Client: My target is an LTD domain-containing protein, with this sequence: MFVRGFRTLFSAATAAVVLAGTAALAPLPAEAAITVVLSGIQYDPPGTDYRTNAQLNNEFFTVRNISTRPINLSGFRVLDAANHVFVFPRGYVLPGRSTVIVRTGKNRNRALTLYWNQGNYIWNNTGDTARFQTPAGKTFDTCTYTAVAGRYRVGC

My starting design is a 66-residue minibinder: MSEEQREINEELGEIVDALQFALDNRLEALQNKAEDEGDEARADELDEQLDRLEEIYVAIFRELAQ

Modelled complex:
Amino acid sequence: MFVRGFRTLFSAATAAVVLAGTAALAPLPAEAAITVVLSGIQYDPPGTDYRTNAQLNNEFFTVRNISTRPINLSGFRVLDAANHVFVFPRGYVLPGRSTVIVRTGKNRNRALTLYWNQGNYIWNNTGDTARFQTPAGKTFDTCTYTAVAGRYRVGC
Amino acid sequence: MSEEQREINEELGEIVDALQFALDNRLEALQNKAEDEGDEARADELDEQLDRLEEIYVAIFRELAQ
């Protein structure tokens, strides 16, 4: 079941450029450089809730690189409302235009799937907020959902 | 790149995202089932298949990011 809640960041013209009045005003790449976004959360997959690793791995969030350039996500973080923290592994690079799936349970990390290694569910079925943070702890994106009957996931 | 080609690449990327989502979710479930049943040979085959498929998704995304 796919819910079509999409945020299209297609318009590349939304980048704000602040010039300090000199030719040293290369565009402010730090302000426009964060081109990864939360793209979805699957918080209530169907099935019996025995908290097996298989069931934990059917809970996940996704992150999309909306630029054409790869981005090094070392140390970036995603938190739920209760402050459970996923930290992107050192050296992890998300290719341009691609999506990485971050599953709650345990397995070996792959090119486009990472594992939180948790032993219990993270994303609350009744609602939650994901916060996407820089390594320094600055939130630059969020995704919030509430319960909707029959819905297992939300787009961001 | 022309505006038309940019729009085509964006649409193709959404199709690859949908494919990635469907294939990875199904194969992940099968791998976890094999592990729960103690079928380590099957679990290893599915692990390798997931790796190969994700490399294919990366190659497609790299093409679309040109």

How does it sit?

Consultant: The structures and outcomes here come from a model, so they are plausible but unconfirmed by measurement. Two binder helices lie across an arginine-rich face. On the first, D17 pairs with target R64, F21 rests against target F60, and E28 meets target N57, R103, N107 and Y115. On the second, D47 and D51 pair with target R108 and R110, while E54, Y57, V58 and F61 surround target L112.

Client: What does E10W/E28Y do to the binder?

Consultant: It is predicted to be harmful. W10 finds a new contact at target R97, but Y28 gives up the salt bridge to target R103 and hydrogen bonds to N107 and Y115. A neutral ring probably suits that site less than an acid.

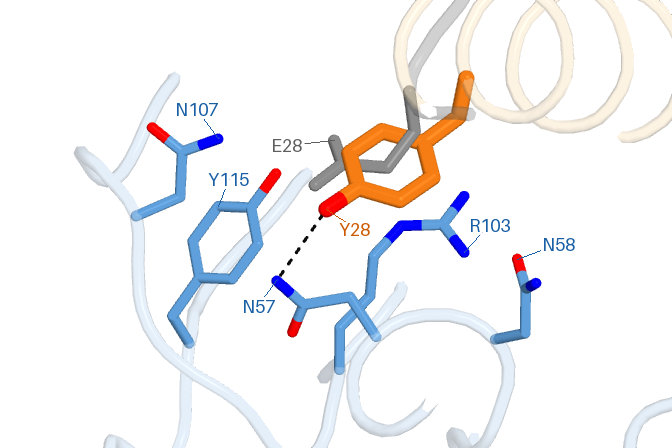
E28Y near target N57, R103, N107 and Y115, with the old side chain gray, the new one orange and target residues blue. Here and below, any dashes link polar atoms that lie close in one sampled model; the discussion ignores those that don't recur across predictions.

Client: And E7L/E28Y/F61L?

Consultant: This mutant is computed to be strongly unfavorable, with no reliable placement on the target. E7 has no steady partner to lose, but the other swaps remove E28's charge and F61's ring beside target R97, S98 and L112. Their shares of the damage are unclear.

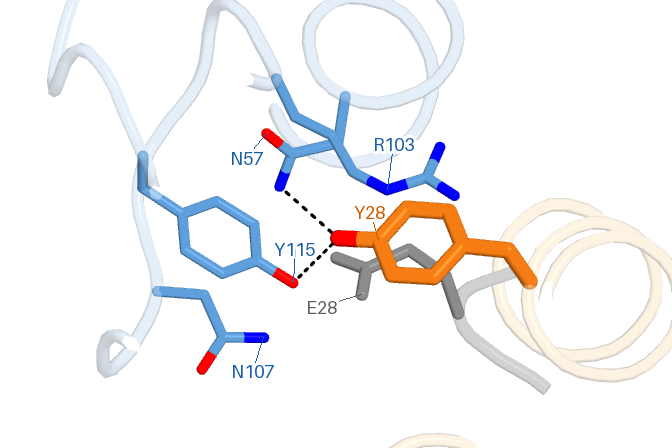
E28Y beside target N57, R103, N107 and Y115.

Client: How about F21N/N25D/Q31L?

Consultant: The prediction is that it's harmful. D25 gains salt bridges to target R103 and R153, but N21 leaves target F60, and L31 cannot make glutamine's hydrogen bonds to target N107 and R110. Those losses seem to outweigh the new charge pairing.

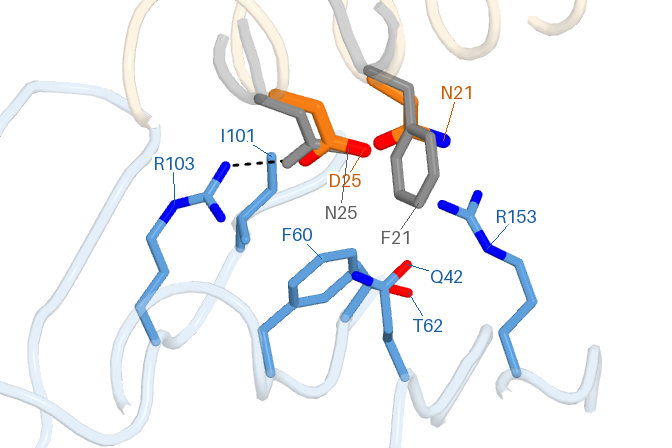
N25D and F21N near target F60, I101, R103 and R153.

Client: What about L50F/E54K/Y57R?

Consultant: That is predicted to be very harmful. No dependable binding arrangement emerges. E54 normally hydrogen-bonds to the target backbone from A111 to T113, which lysine is poorly equipped to imitate, and the added positive charges may be repelled by the target's arginines.

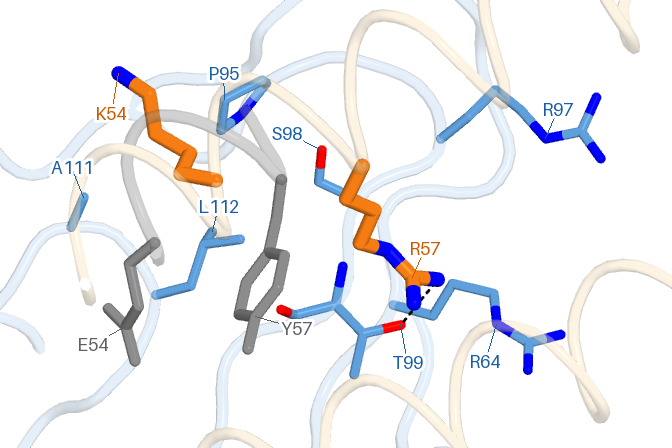
E54K and Y57R with target R97, A111 and L112.

Client: And E10R/E28T/D51E?

Consultant: It is computed to be unfavorable. R10 brings like charge near target R97, and T28 still touches target R103 but loses glutamate's polar bonds. E51 stays acidic yet drops the bridges to target R108 and R110, so length may matter there too.

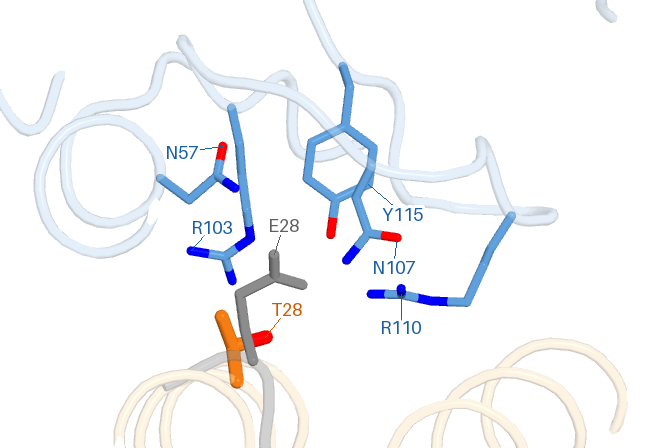
E28T among target N57, R103, N107 and Y115.

Client: What happens with L50N/Y57K?

Consultant: The pair is predicted to be severely harmful. N50 still touches target R110 and K57 still touches target L112, but binder E54 loses its backbone bonds to target A111 and T113. The original hydrophobic neighbors may help hold that glutamate in place.

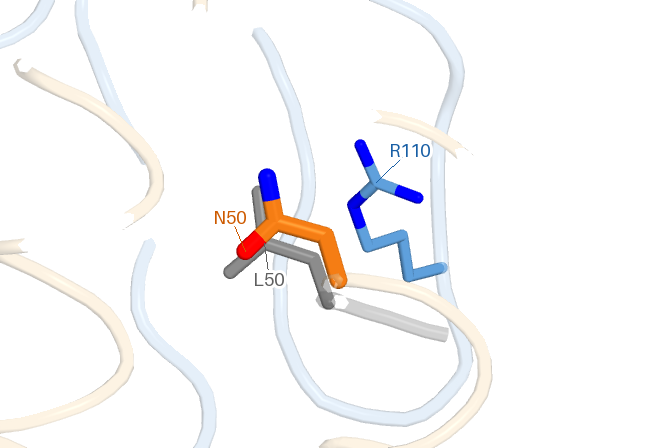
L50N next to target R110.

Client: And G13A/D17E?

Consultant: These swaps are predicted to be helpful, and the mutant becomes the current lead. A13 reaches target R97, and alanine generally steadies a helix better than glycine. E17 keeps the salt bridge to target R64 and hydrogen bond to T99, while also lying against T99. Either swap could supply the gain.

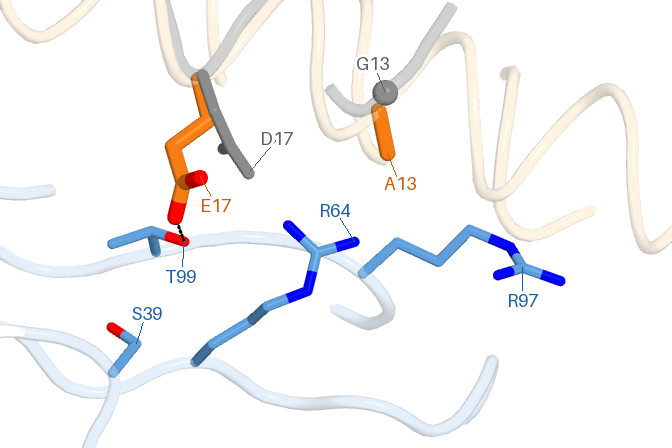
D17E and G13A near target S39, R64, R97 and T99.

Client: What does F21V/N32H/F61Y do on top of that?

Consultant: It is computed to be favorable, so the current lead now carries these swaps too. Where F21 had settled against target T62, T99 and I101, the smaller V21 meets F60 and I101. H32 stays against target A54 and adds a hydrogen bond to N57, while Y61 keeps phenylalanine's partners. Binder E17 also gains a bond to target S39. The fit appears better, though no single swap can take the credit.

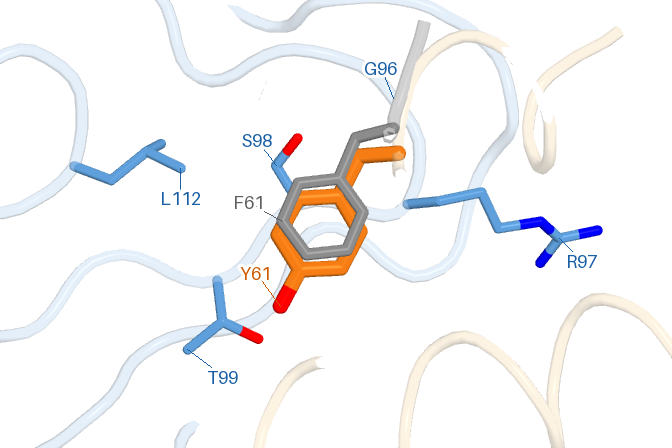
F61Y beside target R97, S98 and L112.

Client: How does E14D/H32N/D47Q fare?

Consultant: It is predicted to be highly harmful. D14 forms a salt bridge with target R64, but N32 loses the bond to target N57, and neutral Q47 only brushes target R108 and R110. Binder E28 also trades target R103 for R110, suggesting a wider disturbance of the charge network.

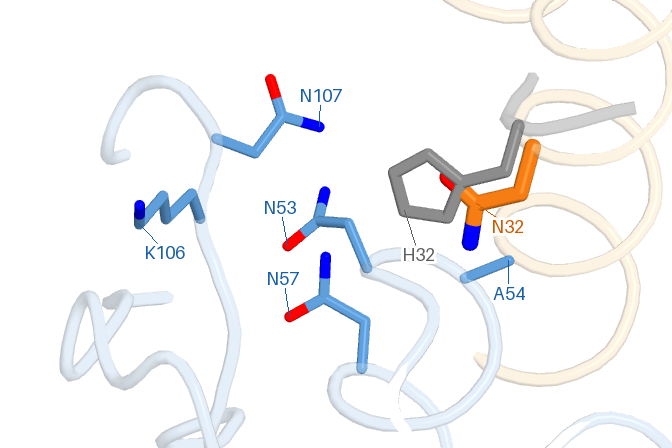
H32N near target A54 and N57.

Client: And R6Y/V58T/Y61Q?

Consultant: This combination is computed to be unfavorable. Position 6 has little contact either way. T58 moves from target L112 to P95, and Q61 bonds to the backbone of target R97 but leaves S98 and L112. Less nonpolar cover over that leucine is a likely cost.

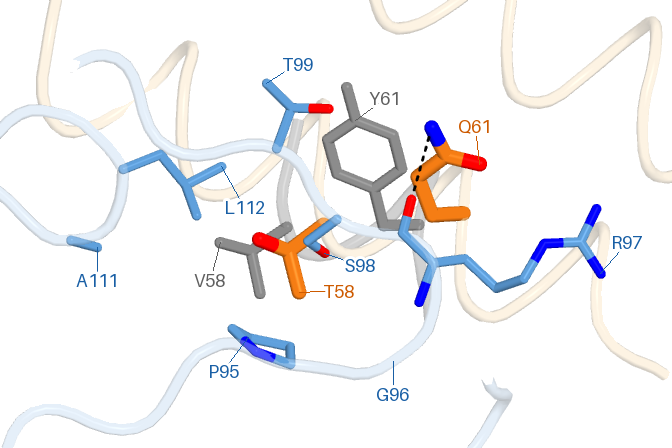
Y61Q and V58T around target P95, R97, S98 and L112.

Client: What about D51S/E54R?

Consultant: Together they are predicted to be harmful. S51 gives up the bridges to target R108 and R110. R54 still bonds to target T113 but loses the backbone bonds and sits near target R103 and R110, which probably repel it.

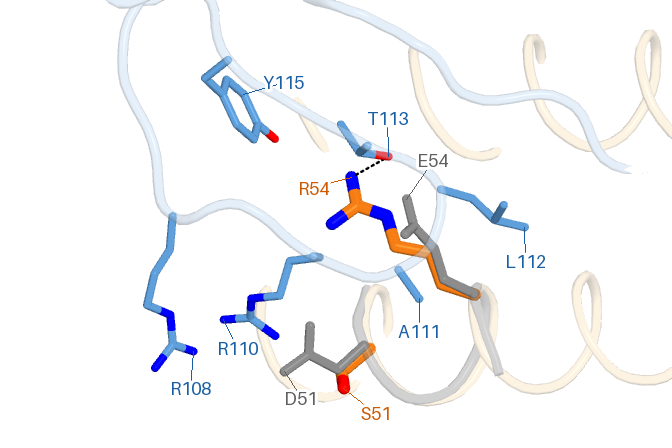
E54R and D51S near target R108, R110 and T113.

Client: And E54A/Y61M?

Consultant: That is computed to be very unfavorable. Binder A54 touches only target L112, with none of glutamate's hydrogen bonds, and M61 touches only target R97. The second helix apparently loses both polar and aromatic support.

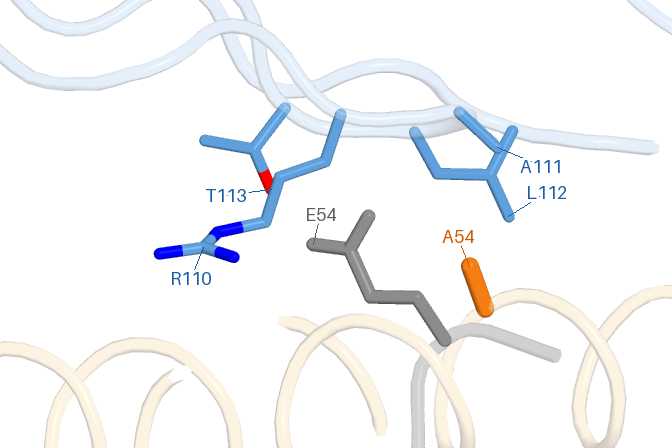
E54A beside target R110, A111, L112 and T113.

Client: How about E17R/Q20S?

Consultant: The mutant is predicted to be harmful. Reversing the charge at 17 removes the bridge to target R64 and the bonds to S39 and T99. Serine at 20 seems too short to reach target I101 or the T99 backbone, as glutamine does.

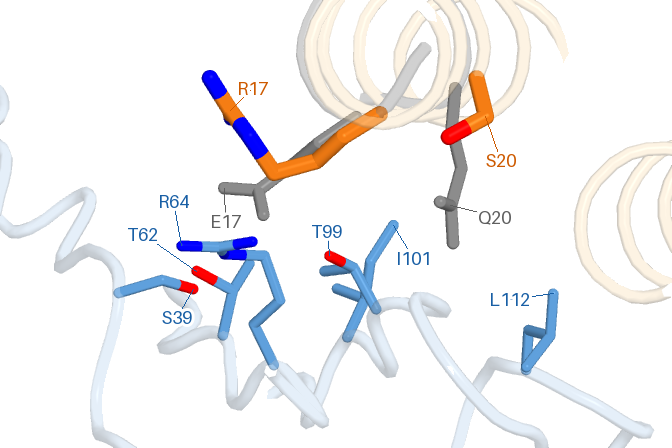
E17R and Q20S near target S39, R64, T99 and I101.

Client: And H32L/A65D?

Consultant: The computed effect is unfavorable. L32 lies against target A54 and N57 but cannot form histidine's hydrogen bond. D65 merely grazes target R97, whereas alanine nestles against T68, G96 and R97, a spot that may prefer something small and neutral.

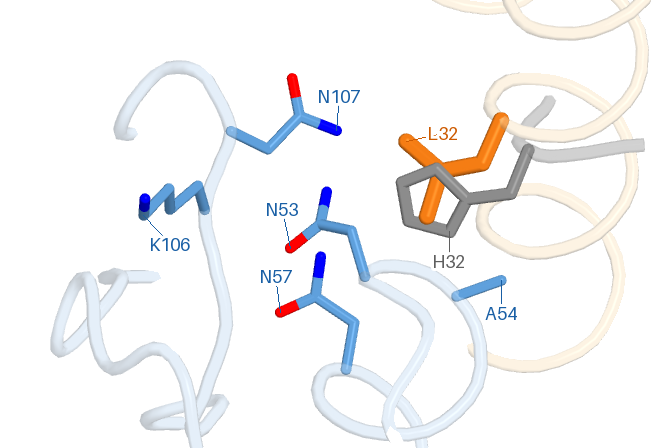
H32L next to target A54 and N57.

Client: What does Q20Y/N25D/Y61M do?

Consultant: It is predicted to be strongly harmful, and the binder shifts on the target. Y20 keeps target I101 but loses the T99 backbone bond, and M61 leaves target S98 and L112. D25 bridges to target R103 and bonds to Q42, but leaves F60. The shift makes blame hard to assign.

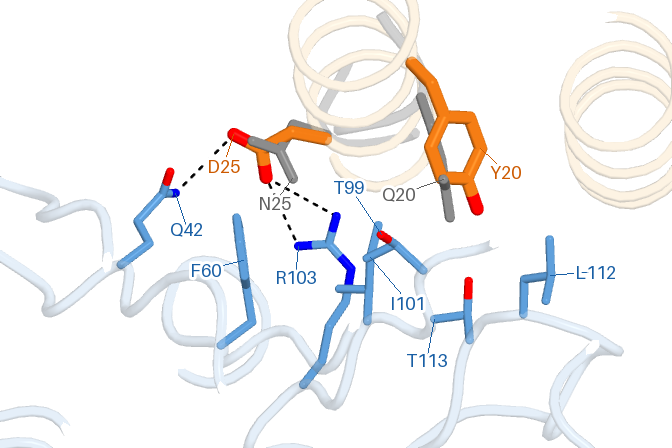
N25D and Q20Y near target Q42, F60, T99, I101 and R103.

Client: And E54F/A65D?

Consultant: This pair is computed to be markedly unfavorable. F54 lies against target R110, L112 and T113 without glutamate's hydrogen bonds. D65 bridges to target R97 this time but leaves G96. Bulk and a new salt bridge apparently cannot replace what is lost.

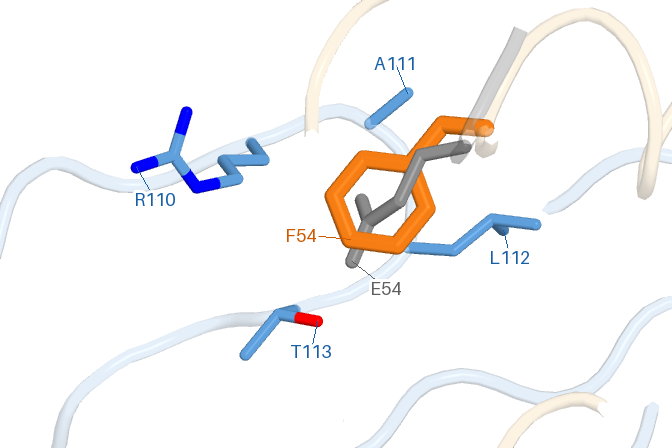
E54F against target R110, L112 and T113.

Client: What about E28A/E54L?

Consultant: It is predicted to be harmful. A28 hardly reaches target R103, and L54 keeps contact with target R110 and L112 but makes no hydrogen bonds. The contacts don't explain why removing both glutamates costs less than some mutants that remove just one.

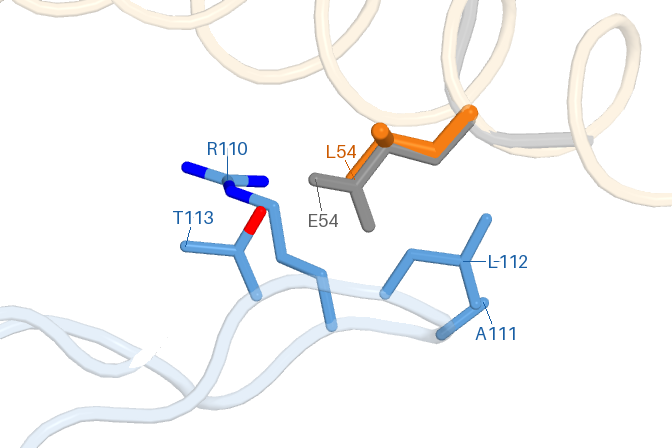
E54L beside target R110, A111, L112 and T113.

Client: Which design is best overall?

Consultant: The current lead, carrying G13A/D17E/F21V/N32H/F61Y. It is computed to be far more favorable than the start, with a confidently modelled interface. Its sequence is: MSEEQREINEELAEIVEALQVALDNRLEALQHKAEDEGDEARADELDEQLDRLEEIYVAIYRELAQ

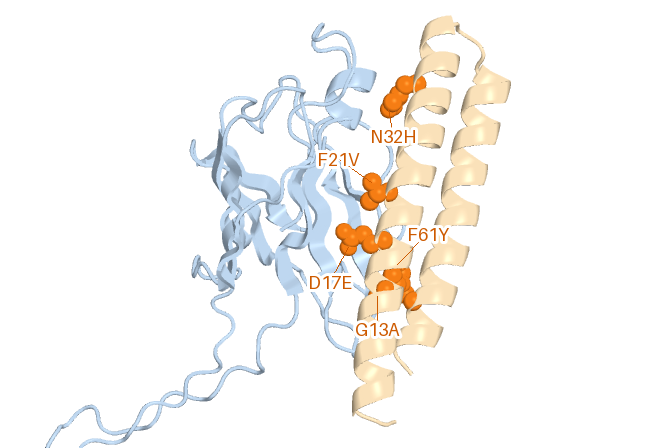
The final complex, with the target pale blue, the binder pale orange and side chains that differ from the start as orange spheres.

Client: So what does this target want from a binder?

Consultant: The predictions favor well-placed acids: E17 at target R64, E28 at R103, D47 and D51 at R108 and R110, and E54 along the A111 to T113 backbone. They also favor hydrophobic L50 and Y57 flanking E54, with V58 and an aromatic 61 covering target L112. Small, neutral side chains seem to suit binder positions 13, 21 and 65, and hydrogen-bonding ones suit Q20, Q31 and H32.

They argue against positive charge near the target's arginines, against nonpolar replacements for E28 or E54, and against trading a snug contact for another salt bridge. Since the swaps all come in groups, each preference remains an inference.